User: A site on the MrpR C-terminal catalytic domain-containing protein from Paenibacillus mixes greasy side chains with acids and bases. How can a helical minibinder cover the former while accommodating the charges?

Target: MTNLTLENLYFIERQCLNPQDAIIIRLLMEGVEIHEIVYLKKDSLDGSNRILTVIDCLEQKRTIKVSERCAELYQNAVKQTHYFFYNDDDPAHRTSVTLKDSPYLIRVCLKDYIANESMIIELDSVILRTIYTRLRSLASFFSLPQISYLTTVRLDMAQKVFA

Starting binder: DKEIEEYALKTLKTLSELQKMVPEDPKYIRLASEYGSILEDLFDLIDNGAQREQLDKIRNQLKNLLKEVLEFYEEVKAQ

Structure prediction before any mutation:
């Protein structure tokens, strides 16, 4: 199985319709892992110093100096209020859904959240599902099935990129 | 279910470390495949409105997988 190339990752990042998707790709390239992205909050990035505070599921804390591009995408993702679906062929008439307002960087679509009201819904587990679903959508849209492998631990991981 | 999310994320973290250490080990490959299968089942249940009993089964599957993955991780580290 062929690993994703840096060229693939740069292309995907630049062609994303949503900053919510682009920031996932960028964070992976900067050495942040899926299980860490779930916990990132809007204020986890100190934009002035480009320092990102990452806390994982075991409450282990680390800081990362991120690229200027990462800081830009982070702020765009924080500011995004509507999520656009990739299936529309007409850019002028693309459908969108409101993102749930929450302190997290990655925010769920309200449509998905409302559909799960009859179950025990925990914000963190919904975020993991959201990342999973968004990466699978990118894999389909870019015809690069290797993107969907980023949702689970597999043999072909993306390479880190220069920050 | 907070326990389901906790088990899933801890398992993913540990599998990510194992991938860096023993990516071609058949036991790692089996455990990673089982994790992916359990997550697909979980997300199908969430999408289709699962009953409590079905979610309890997933939670137990993830709990057992996490235990197995952690034991394997310690074995690999001891080498």
């Amino acid at each position: 199985m062929t690993n994703l190339t840096l060229e693939n990752l740069y292309f995907i990042e630049r062609q994303c319709l949503n900053p919510q998707d682009a920031i996932i790709i960028r964070l992976l390239m900067e050495g942040v892992e899926i299980h860490e992205i779930v916990y990132l909050k809007k204020d986890s990035l100190d934009g002035s110093n480009r320092i990102l505070t990452v806390i994982d599921c075991l409450e282990q804390k680390r800081t990362i100096k991120v690229s200027e591009r990462c800081a830009e995408l982070y702020q765009n993702a924080v500011k995004q209020t509507h999520y656009f679906f990739y299936n529309d062929d007409d850019p002028a008439h693309r459908t969108s859904v409101t993102l749930k307002d929450s302190p997290y960087l990655i925010r769920v679509c309200l449509k998905d959240y409302i559909a799960n009201e009859s179950m025990i819904i925990e914000l963190d587990s919904v975020i993991l599902r959201t990342i999973y679903t968004r990466l699978r959508s990118l894999a389909s849209f870019f015809s690069l099935p290797q993107i969907s492998y980023l949702t689970t631990v597999r043999l072909d991981m993306a390479q880190k990129v220069f920050a | 279910d907070k326990e389901i999310e906790e088990y899933a994320l801890k398992t993913l973290k540990t599998l990510s470390e194992l991938q860096k250490m023993v990516p071609e080990d058949p036991k790692y490959i089996r455990l990673a495949s089982e994790y992916g299968s359990i997550l697909e089942d979980l997300f199908d249940l969430i999408d289709n409105g699962a009953q409590r009993e079905q979610l309890d089964k997933i939670r137990n599957q993830l709990k057992n997988l996490l235990k197995e993955v952690l034991e394997f991780y310690e074995e690999v580290k001891a080498q």

Expert: We can compare each mutant with the baseline, the best design so far. All structures and binding effects here are computed predictions, not experimental measurements.

User: Binder L9, in helix 1, nestles among the target's H35, V38, Y39, C57 and L128. Does L9I make the binder stick better?

Expert: No, predicted binding is far worse, and no reliable bound arrangement emerges. Isoleucine is just as greasy but branches nearer the backbone, so shape probably matters here.

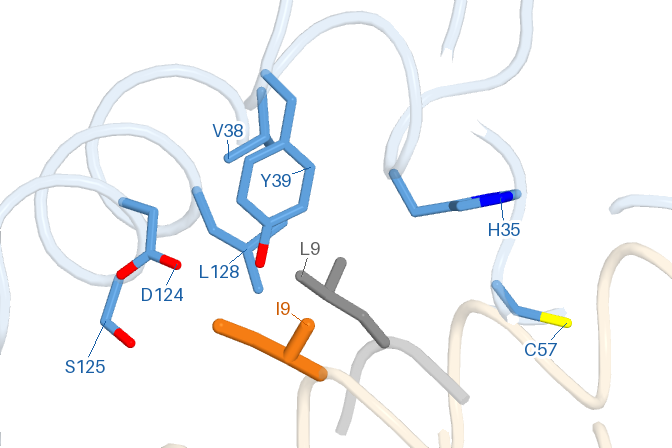
L9I beside target H35, V38, Y39, C57 and L128, with the old side chain gray, the new one orange and target residues blue. Dashes in these pictures mark polar contacts in a single prediction; a bond that most other predictions lack is treated as absent in the text.

User: Binder K20 forms a salt bridge with target E33. Does L9V+K20L, which also changes that nestled leucine, enhance binding?

Expert: No, it sharply reduces modelled binding, leaving the binder's placement uncertain. Valine may underfill the pocket and leucine cannot pair with an acid, but their effects aren't separable.

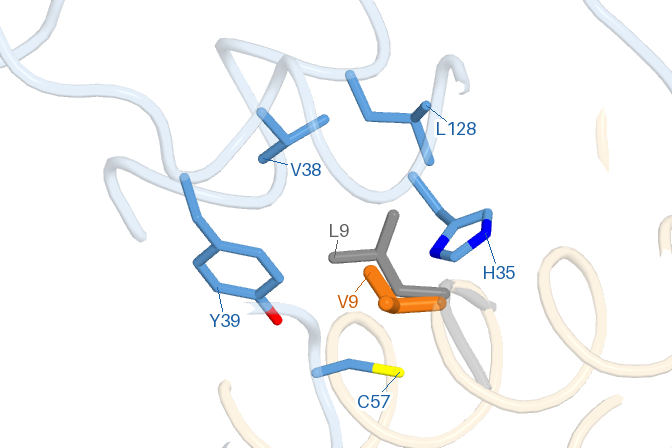
L9V overlaid on the baseline's pose, among target H35, V38, Y39, C57 and L128.

User: Binder I46, in helix 2, rests against target M119, which the binder's loop residue G49 grazes. Does I46L+G49E disrupt association?

Expert: Yes, predicted association weakens. The leucine lies against target I121 and R129 instead, while the glutamate only skims M119. Altered packing or the loss of a flexible glycine could be responsible.

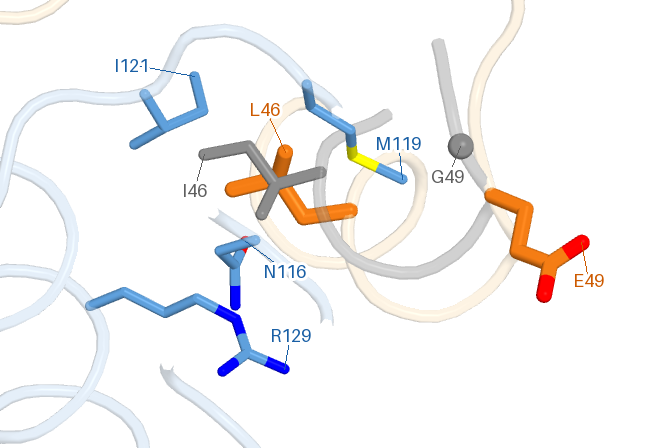
I46L+G49E with target N116, M119, I121 and R129.

User: Binder K13, in helix 1, lies along target H35, D56, C57 and L58, pairing its charge with D56. Does K13N improve the hold?

Expert: No, the expected hold is much poorer, with no dependable pose. Short, neutral asparagine presumably sacrifices both the salt bridge and the packing of lysine's long stem.

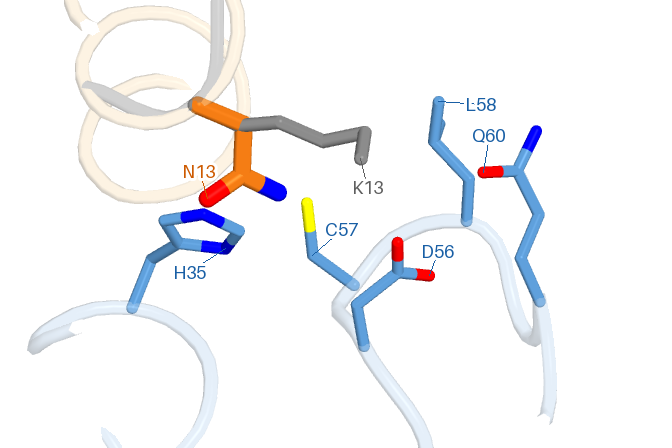
K13N superimposed on the baseline's pose, near target H35, D56, C57 and L58.

User: Binder L45, in helix 2, brushes target M119. Does L9V+L45M, again replacing the pocket leucine, enhance binding?

Expert: No, computed binding falls steeply, and the complex is unresolved. Both mutants containing L9V fare badly, casting suspicion on valine, although neither isolates it.

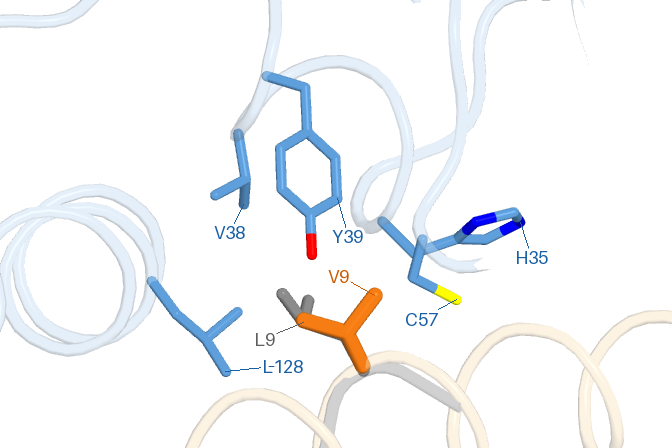
L9V placed on the baseline's pose, with target H35, V38, Y39, C57 and L128.

User: Binder F43, in helix 2, leans on target R129 and Y132, while binder G49 grazes target M119. Does F43N+G49M disrupt association?

Expert: Yes, association is predicted to suffer, and the new contacts can't be assigned reliably. Asparagine probably cannot replace the ring's broad surface, though the loop swap may contribute.

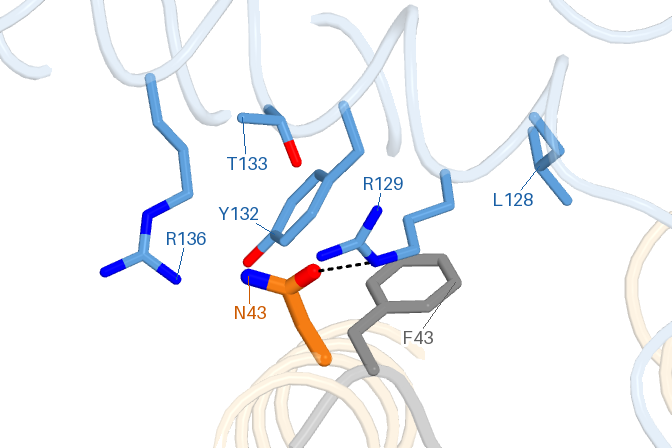
F43N near target L128, R129, Y132 and R136.

User: Binder S16, in helix 1, lightly contacts target E33 and V153, and binder A32, in helix 2, just reaches that valine. Does S16I+A32I stick better?

Expert: No, it makes predicted binding far worse, without a trustworthy pose. One or both positions may lack room for a bulky, branched side chain.

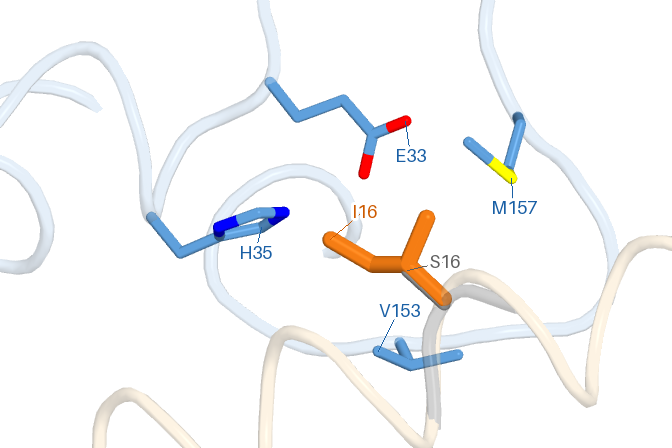
S16I overlaid on the baseline's pose, beside target E33, H35, V153 and M157.

User: Binder E3, in the N-terminal loop, has no lasting target contact. Does E3P enhance binding?

Expert: Yes, it greatly enhances modelled binding and becomes the baseline. Proline only brushes target E122, while the binder shifts and its L15 and Y28 leave target V153. These contacts don't explain the gain; proline may steady the start of the helix, or removing an acid may ease repulsion.

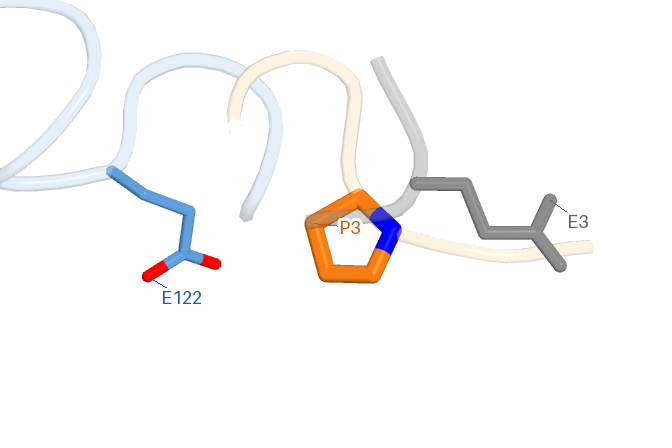
E3P beside target E122.

User: In this baseline, the binder's loop residue A50 makes a backbone hydrogen bond to target N116. Does A50L disrupt association?

Expert: Yes, computed association declines. Leucine settles against target M119 and the bond to N116 disappears, although binder E5 gains one to target S125. The larger side chain may displace the loop.

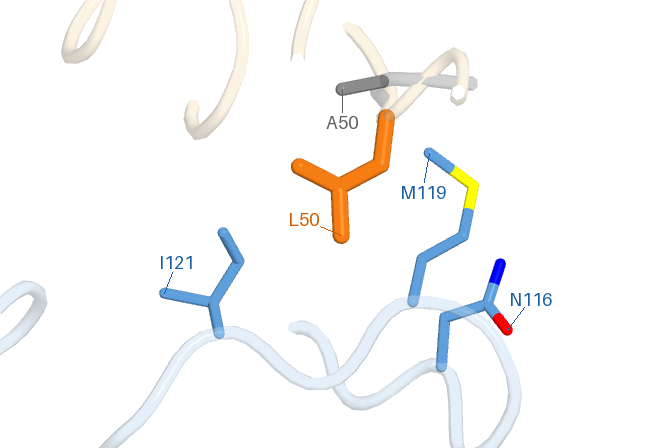
A50L with target N116, M119 and I121.

User: In helix 1, binder K10 meets target C57 and L58, and binder L12 meets target I34 and H35. Does K10Y+L12A stick better?

Expert: No, predicted binding worsens. Tyrosine keeps lysine's partners, but alanine reaches only target H35. Lost hydrophobic contact with I34 is the likelier cause.

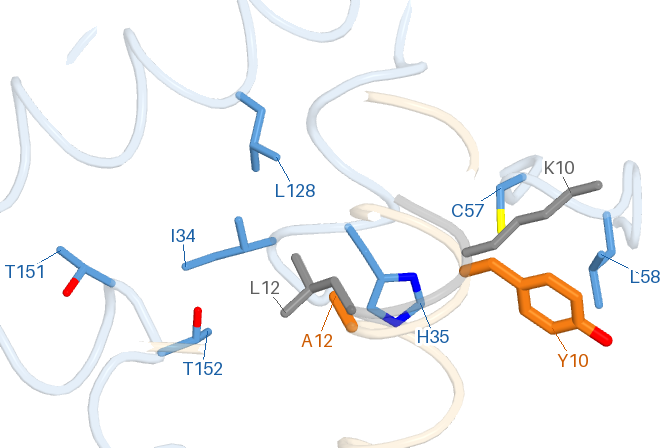
K10Y+L12A with target I34, H35, C57 and L58.

User: Binder Q19, in helix 1, touches target V153, R154 and M157, hydrogen bonding to the R154 backbone. Does Q19K enhance binding?

Expert: No, it greatly reduces expected binding. Lysine trades those interactions for contact with target L155. Glutamine's neutral amide seems better suited to that stretch of backbone.

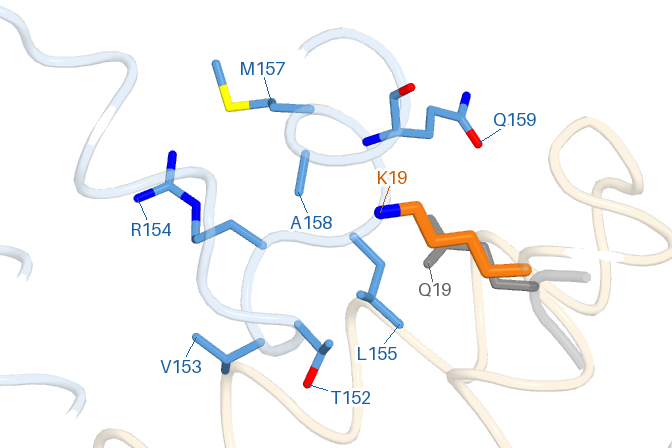
Q19K near target V153, R154, L155 and M157.

User: Binder R52, in helix 3, makes only glancing contact with target S118. Does R52T disrupt association?

Expert: Yes, modelled association weakens. Threonine has no consistent target partner, but so small a contact loss explains little. Its lower preference for helices might matter.

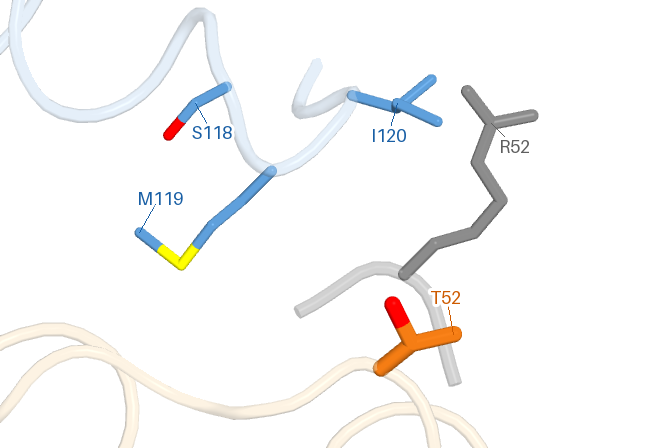
R52T with target S118, M119 and I120.

User: Binder L9 still sits among target H35, V38, Y39, C57 and L128. Does L9N tighten the hold?

Expert: No, the predicted hold is far weaker. Asparagine hydrogen bonds to target Y39 but packs against only Y39 and C57. Binder L12 also loses target I34, and binder S16 loses a hydrogen bond to target E33. A polar bond apparently cannot repay the loss of leucine's close hydrophobic fit.

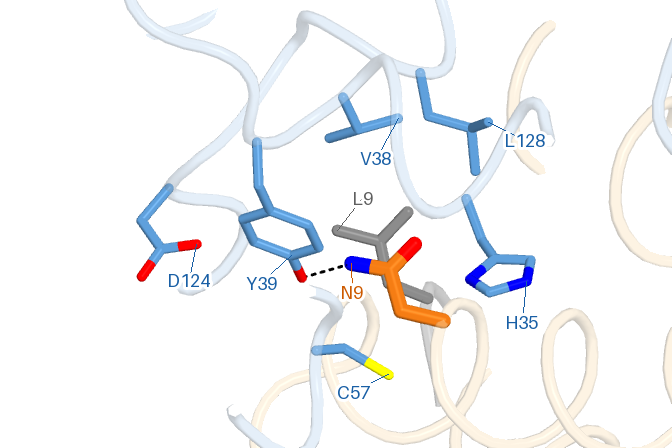
L9N among target H35, V38, Y39, C57 and L128.

User: Binder E6, in helix 1, has no steady partner, while binder K10 rests on target C57 and L58. Does E6Y+K10Y enhance binding?

Expert: Yes, it enhances computed binding, and both swaps join E3P in the baseline. Both tyrosines contact target L58, and binder Y10 retains target C57, though the hydrogen bond from binder S16 to target E33 goes. The rings plausibly cover this greasy patch together. This also suggests that L12A was the liability in K10Y+L12A.

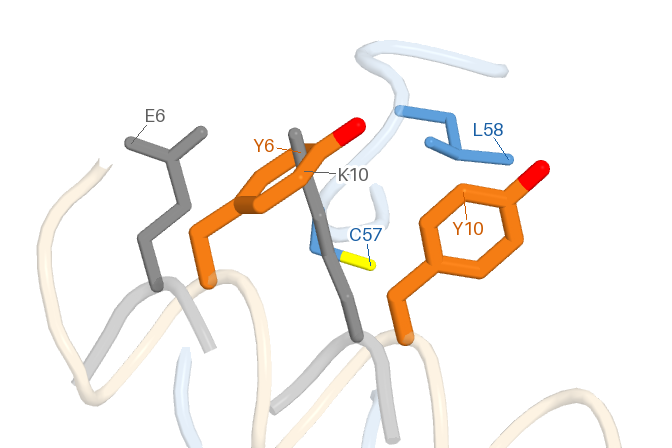
E6Y+K10Y beside target C57 and L58.

User: With binder L9 in its pocket and binder Y10 against target C57 and L58, does L9N+Y10K disrupt association?

Expert: Yes, predicted association is severely disrupted, with no convincing pose. L9N was already very damaging alone, so it probably dominates, and the cost of restoring lysine remains unclear.

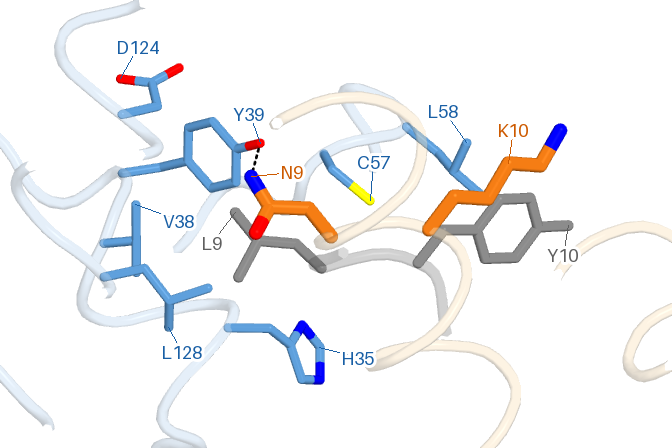
L9N+Y10K with target H35, V38, Y39, C57, L58 and L128.

User: Binder E5, in helix 1, now skims target Y39 and S125, and binder L55, in helix 3, grazes target M119. Does E5K+L55A make the binder stick better?

Expert: Yes, modelled binding improves, making this mutant the baseline. Lysine lies against target E122 and D124, with a backbone hydrogen bond to the former and a salt bridge to the latter. The new alanine only brushes target I120 and I121, but binder A50 now packs against both, and binder P3 against target E122. Matching charges probably helps, and the smaller alanine may let the loop approach, but neither swap is tested alone.

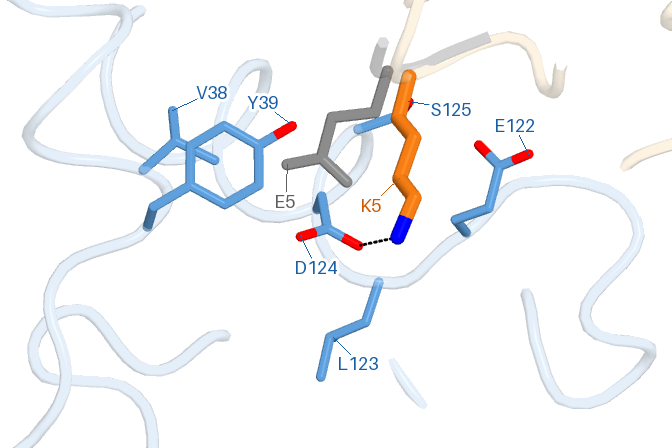
E5K near target Y39, E122, D124 and S125.

User: Which design comes out best overall?

Expert: The one carrying E3P+E5K+E6Y+K10Y+L55A, which has a confidently modelled interface and is predicted to bind far better than the start.

Its sequence: DKPIKYYALYTLKTLSELQKMVPEDPKYIRLASEYGSILEDLFDLIDNGAQREQADKIRNQLKNLLKEVLEFYEEVKAQ

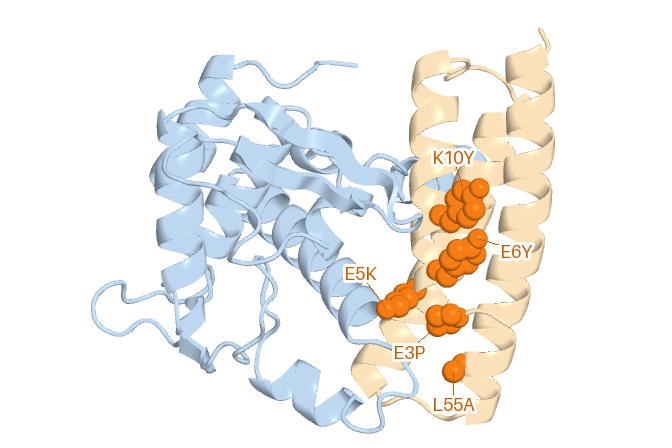
The whole final complex, with the target pale blue, the binder pale orange and side chains that differ from the start as orange spheres.

User: What does this target want from a binder?

Expert: The predictions favor a first helix with leucine at position 9, filling the pocket of target H35, V38, Y39, C57 and L128, and lysine at 13, pairing with target D56. Combined swaps also support leucine at 12 against target I34, tyrosines at 6 and 10 over target L58, and lysine at 5 beside target D124. Proline at 3 is strongly preferred to glutamate. So is glutamine over lysine at 19, although it is not among the final design's main contacts.

In the modelled second helix, binder F43 and I46 supply hydrophobic packing around target R129. Binder D47 and E40 form salt bridges with target R129 and R136 respectively, though no swap tests them.

The predictions argue against polar or beta-branched residues at binder position 9, asparagine at 13, leucine at 50, threonine at 52, and enlarging 16 and 32 together. Overall, they favor hydrophobic side chains of the fitting shape, bordered by charges opposite to the target's own.